# Changing a minibinder against a cupin domain protein

The target is a cupin domain-containing protein from Burkholderiales.

Target sequence: MKNAMPSIFPLRRKSVALLVYGSVLAATMSIAYSQSSGPTDTKGATNRDMANIKLDEQISDHTGRQLRARQITIQPGGHVAAHSHKDRPTLEYVVEGNVVEIRNGVEVPHSAGEVVTATKDVTHWWENRSDKPVVLMPVDLYKP

Starting binder sequence: MIEELEAELARLREEVIAKYLTNGDPALNPPPDPKKSEAYQEYVRMQEDIHRVERELAEARAA

The predicted pose of the binder on its target:
């Protein structure tokens, strides 16, 4: 143990820790709003069913499930409510625009041409922070 | 006051997401018969509670 380290580090850590605690408290309040798991209402977005395959007669042991394609359009400034993909695996094609996904609390930008996967451990929502429409096409295994 | 409202709002949002937002937004994709769905009815009640707490929090912050 070096002599200069113990006497400088403890005092510096105590002062920095106090400021860090204060900063963490303020950041925690901001993060708490972000970590409120996102918006629970959809704004400026619409859903249109496109196609489905009822799996009752396609694959055994999948009674009541469908393979479903939808179109979701998000207007500028709009968002899709936070939702979980437990029991509903989804491939989501970004047809048009630039969208922000907030996936398990982390912002991930996506552009047209990307396919986003959502597996059982994903909870997320979508924000259109651009000035143009966003069009998504989710394809999921769905049980009504 | 504000901290309590913030904690309540976070709890309500996490609960509605975990229980009722597992198939997208039910307001955009309602169940086939919403009047007979206890889950859909509870979702509606929870959203009403969330909106009430949001208003109370906005009022507390403006005071």
């Amino acid at each position: 143990m070096k002599n200069a380290m113990p006497s400088i580090f403890p005092l510096r850590r105590k002062s920095v820790a106090l400021l860090v605690y204060g900063s963490v408290l303020a950041a925690t309040m901001s993060i708490a709003y972000s970590q409120s798991s996102g918006p629970t209402d959809t704004k400026g977005a619409t859903n249109r069913d496109m196609a489905n395959i009822k799996l009752d007669e396609q694959i055994s042991d999948h009674t009541g499930r469908q393979l479903r394609a939808r179109q979701i359009t998000i207007q500028p400034g709009g968002h899709v409510a936070a939702h979980s993909h437990k029991d509903r695996p989804t491939l989501e094609y970004v047809v048009e625009g630039n969208v922000v996904e907030i996936r398990n609390g982390v912002e991930v930008p996506h552009s047209a041409g990307e396919v986003v996967t959502a597996t059982k451990d994903v909870t997320h929502w979508w924000e259109n922070r651009s000035d143009k429409p966003v069009v998504l096409m989710p394809v999921d295994l769905y049980k009504p | 006051m504000i901290e309590e409202l913030e904690a309540e709002l976070a709890r309500l949002r996490e609960e509605v997401i975990a229980k009722y937002l597992t198939n997208g937004d039910p307001a955009l994709n309602p169940p086939p018969d919403p009047k007979k769905s206890e889950a859909y009815q509870e979702y509606v009640r929870m959203q009403e509670d969330i909106h009430r707490v949001e208003r109370e929090l906005a009022e507390a912050r403006a005071a």

The site includes the target's loop residues T40 to T42 and A81 to S84, along with R88 and the strand residue Y142. The 63-residue binder meets it with two helices and the loop between them. Binding effects and structures here come from computation, not measurement, and may be mistaken.

## Trial 1: V16Q, N23E, Q47K and E59R

How do these changes compare with the starting design?

Prediction: The calculation strongly disfavors them, so the start remains the running best. Originally, binder V16 and Q47 rest against target T40, Q47 hydrogen-bonds to target T40 and D41, and binder N23 bonds to target R68 and R88. Binder E59 has no lasting contact. The variant cannot be placed reliably, and no single change can be blamed.

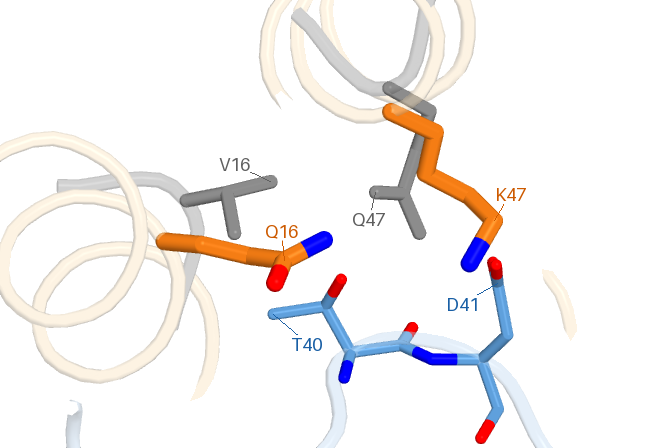
Q47K and V16Q are overlaid on the earlier pose near target T40 and D41, with old side chains gray, new ones orange and target residues blue. The close-ups each come from a single predicted structure, whose polar contacts are dashed; the discussion ignores those that don't recur across predictions.

## Trial 2: L21P

What does proline do at this loop position?

Prediction: It is predicted to be harmful. Binder L21 lies against target T40 and H83 and shares a backbone-to-backbone hydrogen bond with target S84. With proline, no dependable binding mode emerges. Proline restricts the backbone and lacks an amide hydrogen, either of which could upset that pairing.

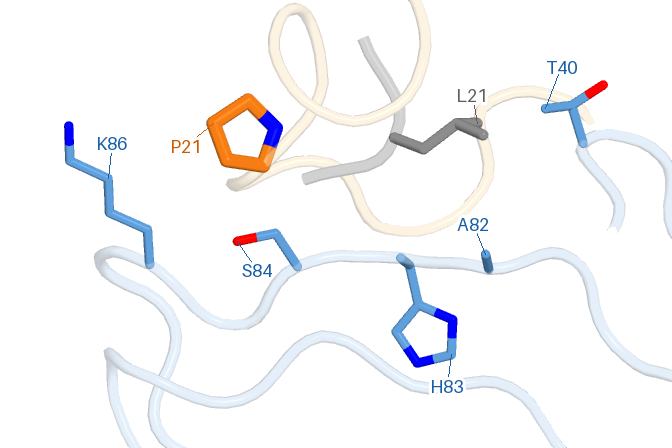
L21P is overlaid on the earlier pose beside target T40, H83 and S84.

## Trial 3: N23D

Does a negative charge at position 23 matter?

Prediction: The change is predicted to be harmless but offers no gain, and is not kept. Binder N23 hydrogen-bonds to target R68 and R88, whereas aspartate forms salt bridges with target R68, R70 and R88 and still touches Y142. It also lies near target D140, whose repulsion may cancel the benefit.

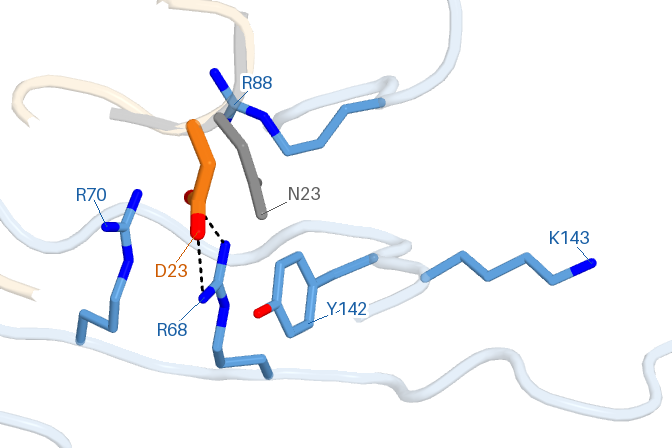
N23D is shown with target R68, R70, R88 and Y142.

## Trial 4: G24D

How does aspartate fare one position along the loop?

Prediction: It outperforms the start in silico and becomes the running best. Binder G24 only grazes target H83 and R88. Aspartate forms a salt bridge with target R68, and both hydrogen-bonds to and rests against target Y142. Elsewhere, binder R13, T22 and L28 gain contacts with target G38, S84 and A45, respectively. The carboxylate probably suits this basic patch, and replacing flexible glycine may also steady the loop.

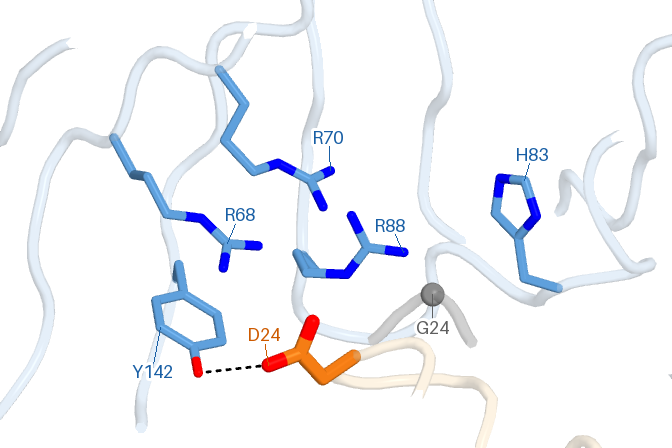
G24D is shown with target R68, H83, R88 and Y142.

## Trial 5: L21H, D25N, P26F and I50T

What follows from three loop changes and one in helix 2?

Prediction: The set is favored by the calculation, and all four changes carry forward. Binder H21 keeps leucine's contacts with target T40, H83 and S84 and adds a hydrogen bond to the backbone of target A82. Binder N25 gives up aspartate's bond to target T42, T50 has less contact with target T40 than isoleucine had, and position 26 still has no stable partner. Binder A27 gains target D41, L28 trades target T42 for I72, and I17 leaves target T40. Histidine's ability to both pack and bond may contribute, but its effect is not isolated.

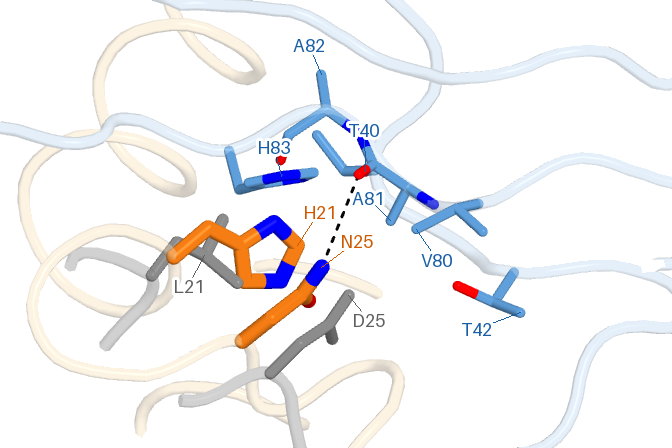
L21H and D25N are shown with target T40, T42, A82 and H83.

## Trial 6: A10I, I17N, L28E and N29D

How does the binder respond to these changes in helix 1 and the loop?

Prediction: It underperforms the running best by a wide margin in silico. Beforehand, binder A10 touches target Y33, I17 lies against target A82, H83 and T123, L28 covers target A45 to N47 and I72, and N29 bonds to target N47. No trustworthy complex is found afterward. Making the hydrophobic I17 and L28 polar is one plausible cause.

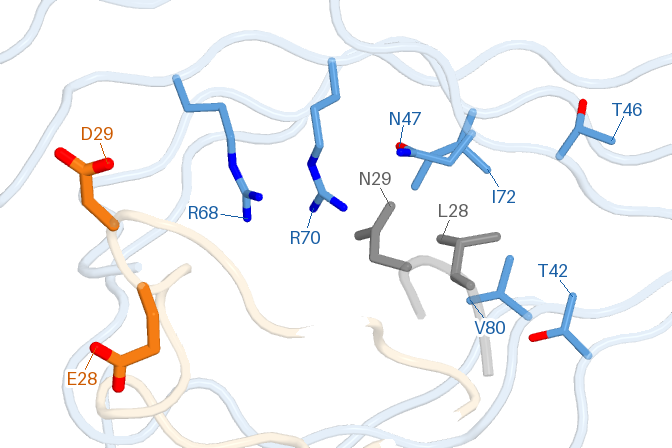
L28E and N29D are overlaid on the earlier pose near target T46, N47 and I72.

## Trial 7: E3Q, I17E, D24A and N29A

What happens when acidic groups are redistributed and N29 is shortened?

Prediction: The combination is predicted to be very harmful, and its placement is uncertain. Binder I17E puts a charge where isoleucine meets target A82, H83 and T123, which may be costly. The alanines cannot make the side-chain bonds of binder D24 and N29 to target Y142 and N47. Binder E3 has no regular contact to lose.

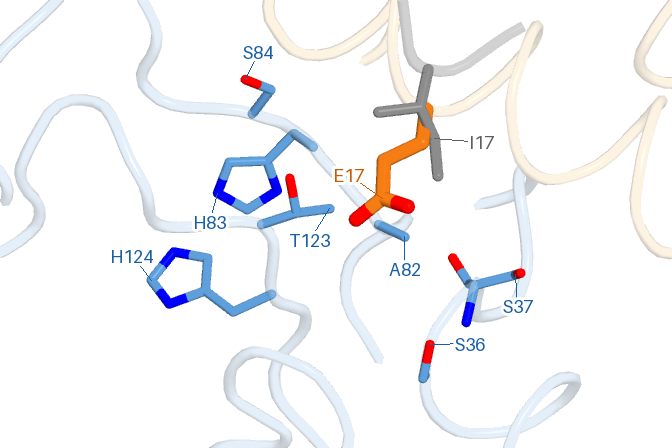
I17E is overlaid on the earlier pose near target A82, H83 and T123.

## Trial 8: A27R

What does a long, positive side chain do in place of this loop alanine?

Prediction: It is about neutral in the calculation, so alanine stays. Binder A27 touches target D41. Arginine instead reaches target A81 and H83, hydrogen-bonds to H83, and bonds through its backbone to target T42. These gains may be offset by its closeness to the positive target R70 and R88, and by lost contacts from binder D24 to target Y142 and binder I17 to target T123.

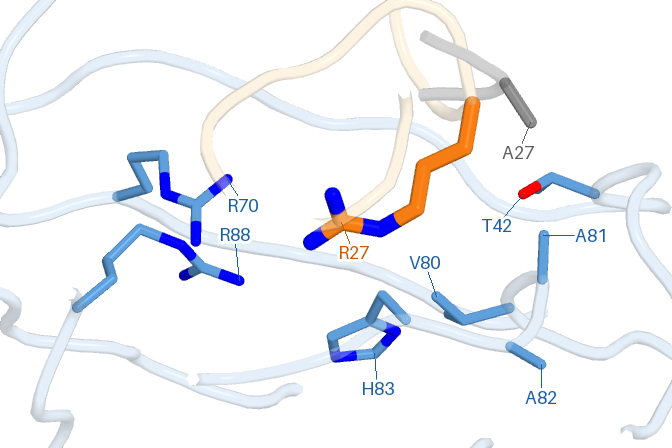
A27R is shown with target T42, R70, A81, H83 and R88.

## Trial 9: Q47K

How does this helix 2 change fare alone?

Prediction: The calculation disfavors it. Binder Q47 hydrogen-bonds to both the backbone and side chain of target T40. Lysine still touches T40 but exchanges those bonds for a salt bridge with target D41. Binder H51 gains a bond to that aspartate, while R13 leaves target S37. Glutamine's amide, which both donates and accepts hydrogen bonds, seems a better match here than a positive charge.

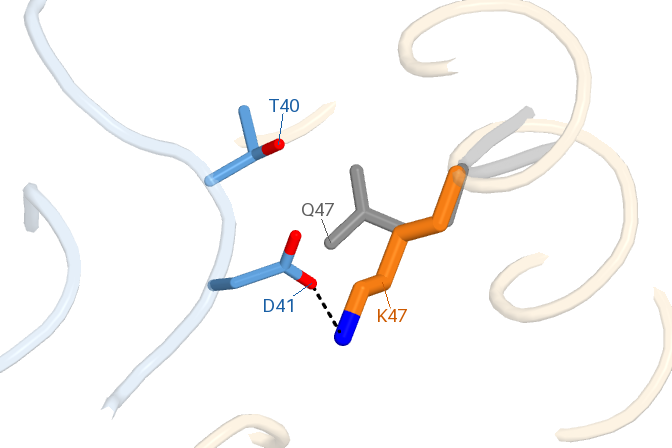
Q47K is shown with target T40 and D41.

## Trial 10: Y43V

What comes of exchanging this helix 2 tyrosine for valine?

Prediction: The variant greatly underperforms in silico and has no reliable docked arrangement. Binder Y43 only brushes target T40, so its contacts do not explain the result. The ring may support the binder's own fold, and valine is also a poor helix former.

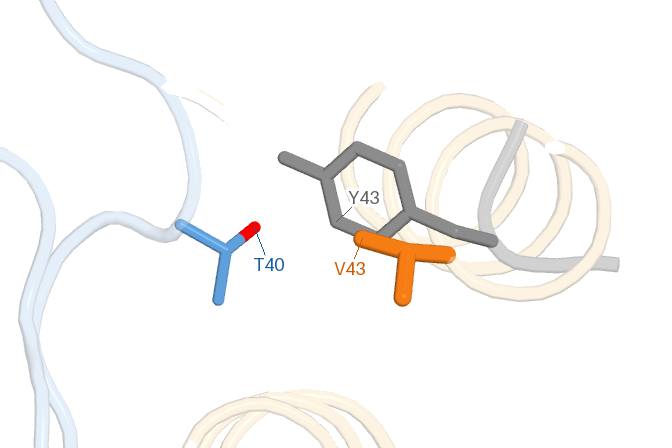
Y43V is overlaid on the earlier pose near target T40.

## Trial 11: E6N, R13L, H21T and A27Q

Where does this set stand against the running best?

Prediction: It is heavily disfavored by the calculation. In the running best, binder R13 lies along target S37, G38 and T40 and bonds to the G38 backbone, while binder H21 engages target T40 and A82 to S84. Binder A27 touches target D41, and E6 skims target S30. The variant's contacts cannot be assigned, but replacing R13 and H21 together may remove too much support around target T40.

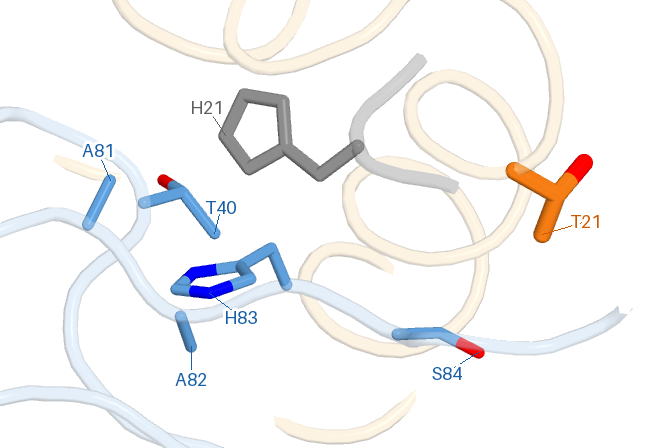
H21T is overlaid on the earlier pose beside target T40, A82, H83 and S84.

## Trial 12: E14V, V16M, L28P and N29H

What is the joint effect of these helix 1 and loop changes?

Prediction: They are predicted to be highly harmful, leaving no convincing fit. Before the changes, binder E14 grazes target S37, V16 touches target T40, and N29 bonds to target N47. Proline at binder position 28 could distort the loop and remove leucine's packing against target A45 to N47 and I72, though the other changes may share responsibility.

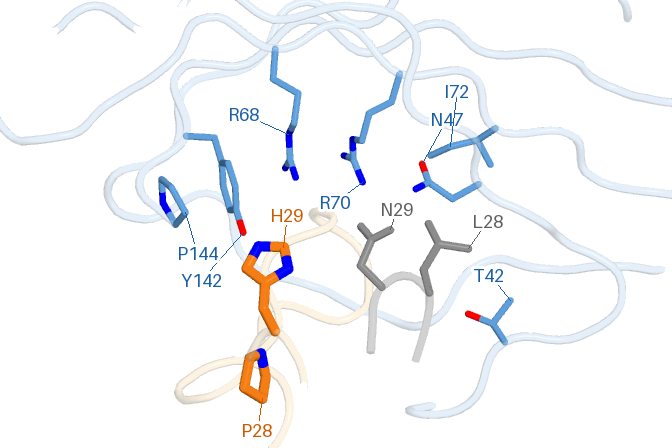
L28P and N29H are overlaid on the earlier pose near target N47, R70 and I72.

## Trial 13: D24W

How does a large aromatic residue compare with aspartate here?

Prediction: Tryptophan underperforms in silico. Binder D24 touches and hydrogen-bonds to target Y142, whereas W24 finds no lasting partner. Binder I17 gains target S37, but R13 loses it, and binder L28 loses target I72. A small hydrogen-bond acceptor appears more useful here than bulk.

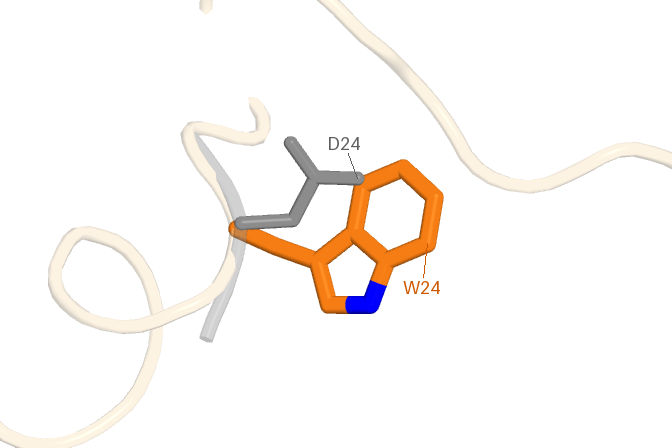
D24W is shown with the old binder overlaid on the new pose and no target residue near enough to draw.

## Trial 14: H21T

What does threonine at position 21 do by itself?

Prediction: It is disfavored by the calculation. Binder T21 still touches target H83 and bonds to target R88 and the S84 backbone. However, it lacks histidine's packing on target T40, its bond to A82 and its backbone-to-backbone pairing with S84. Elsewhere, binder D24 loses its bond to target Y142, and target D41 gains a bond from binder H51 but also a like-charged neighbor in binder E54. The short, branched side chain probably spans this site less well.

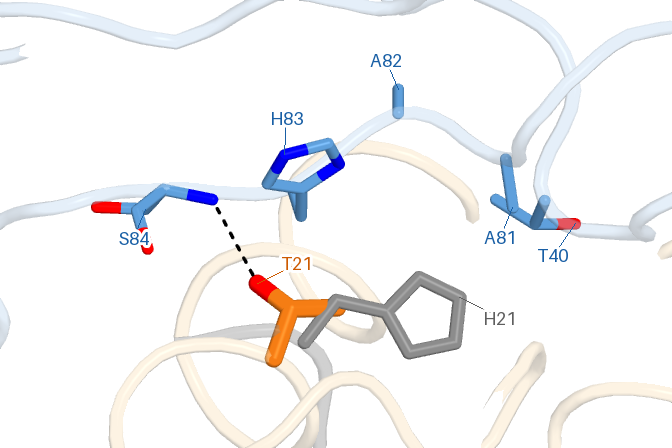
H21T is shown with target T40, A82, H83 and S84.

## Trial 15: N29A

What results from trimming this loop asparagine to alanine?

Prediction: The change is predicted to be helpful and joins the running best. Binder N29 hydrogen-bonds to target N47, which alanine scarcely reaches, while binder H51 gains a bond to target D41. That bond also appears in the disfavored trials 9 and 14, so the contacts do not fully explain the gain. Trial 7 also includes N29A, showing that a poor combination can hide a useful change.

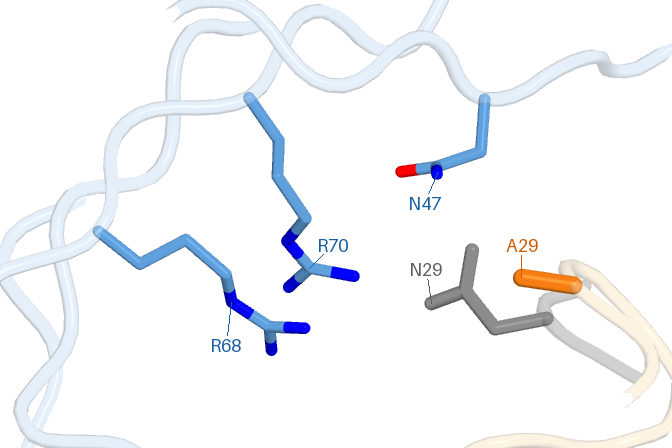
N29A is shown with target N47, R68 and R70.

## Trial 16: H21D, D24I, A27N and L28S

How do these four loop changes fare together?

Prediction: They underperform severely in silico, with no well-defined complex. They replace binder H21 at target T40 and A82 to S84, binder D24 at target Y142, binder A27 at target D41 and T42, and binder L28 at target A45 to N47 and I72. Isoleucine cannot reproduce aspartate's hydrogen bond and serine offers little packing surface, so several losses may add up.

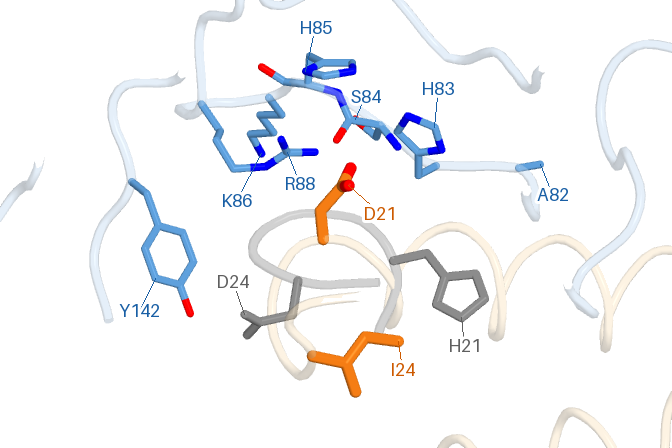
H21D and D24I are overlaid on the earlier pose near target H83, S84, R88 and Y142.

## Trial 17: H21M, T22E, N23Y and A29D

What happens when positions 21 to 23 change along with 29?

Prediction: The calculation strongly disfavors the variant and cannot settle its position. Beforehand, binder T22 touches target S84 and K86 and bonds through its backbone to R88, binder N23 bonds to the backbone of target K143, and binder A29 hardly meets target N47. Methionine lacks the polar ring of binder H21, which bonds to target A82. Disturbing this run of contacts is a likely, though unisolated, cause.

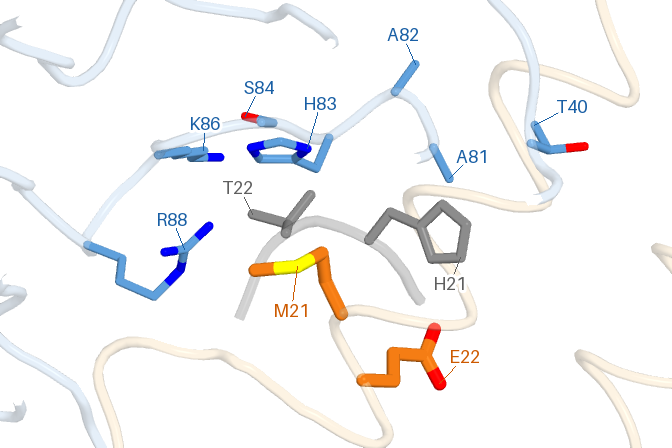
H21M and T22E are overlaid on the earlier pose near target A82, H83, S84 and K86.

## The resulting design

The overall best is the design from trial 15, carrying L21H, G24D, D25N, P26F, N29A and I50T. It far outperforms the start in silico, and its interface is predicted with confidence.

Final binder sequence: MIEELEAELARLREEVIAKYHTNDNFALAPPPDPKKSEAYQEYVRMQEDTHRVERELAEARAA

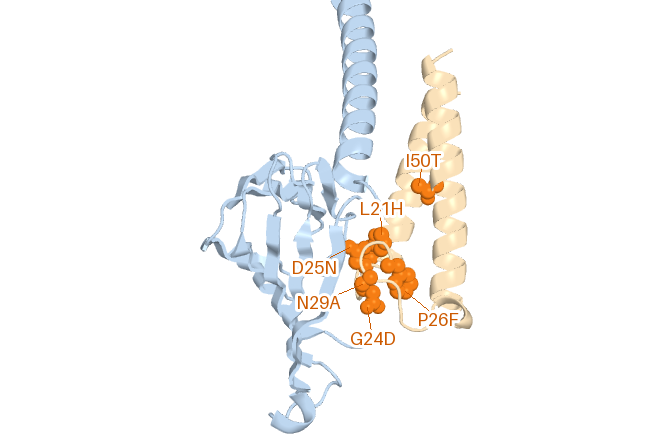
The final complex is shown with the target pale blue, the binder pale orange and side chains that differ from the start as orange spheres.

## What this target wants from a binder

The predictions favor a binder that surrounds target T40, using R13 and V16 from helix 1, H21 from the loop and Q47 from helix 2. Position 47 does better with a hydrogen-bonding amide than with lysine, and binder H51 joins it in bonding to target D41.

In the binder's loop, they favor a residue at 21, such as histidine, that packs against target T40 and H83 while preserving the backbone pairing with S84. They also favor aspartate at 24, beside target Y142, and alanine over asparagine at 29. Hydrophobic side chains at 17 and 28 appear suited to the patches around target A82 and I72, although both are changed only in combinations.

The calculations argue against proline or threonine at 21, tryptophan at 24, and valine in place of binder Y43, despite that tyrosine's slight contact. Added charge at 23 or 27 brings no predicted gain, perhaps because each new attraction comes with a like charge nearby.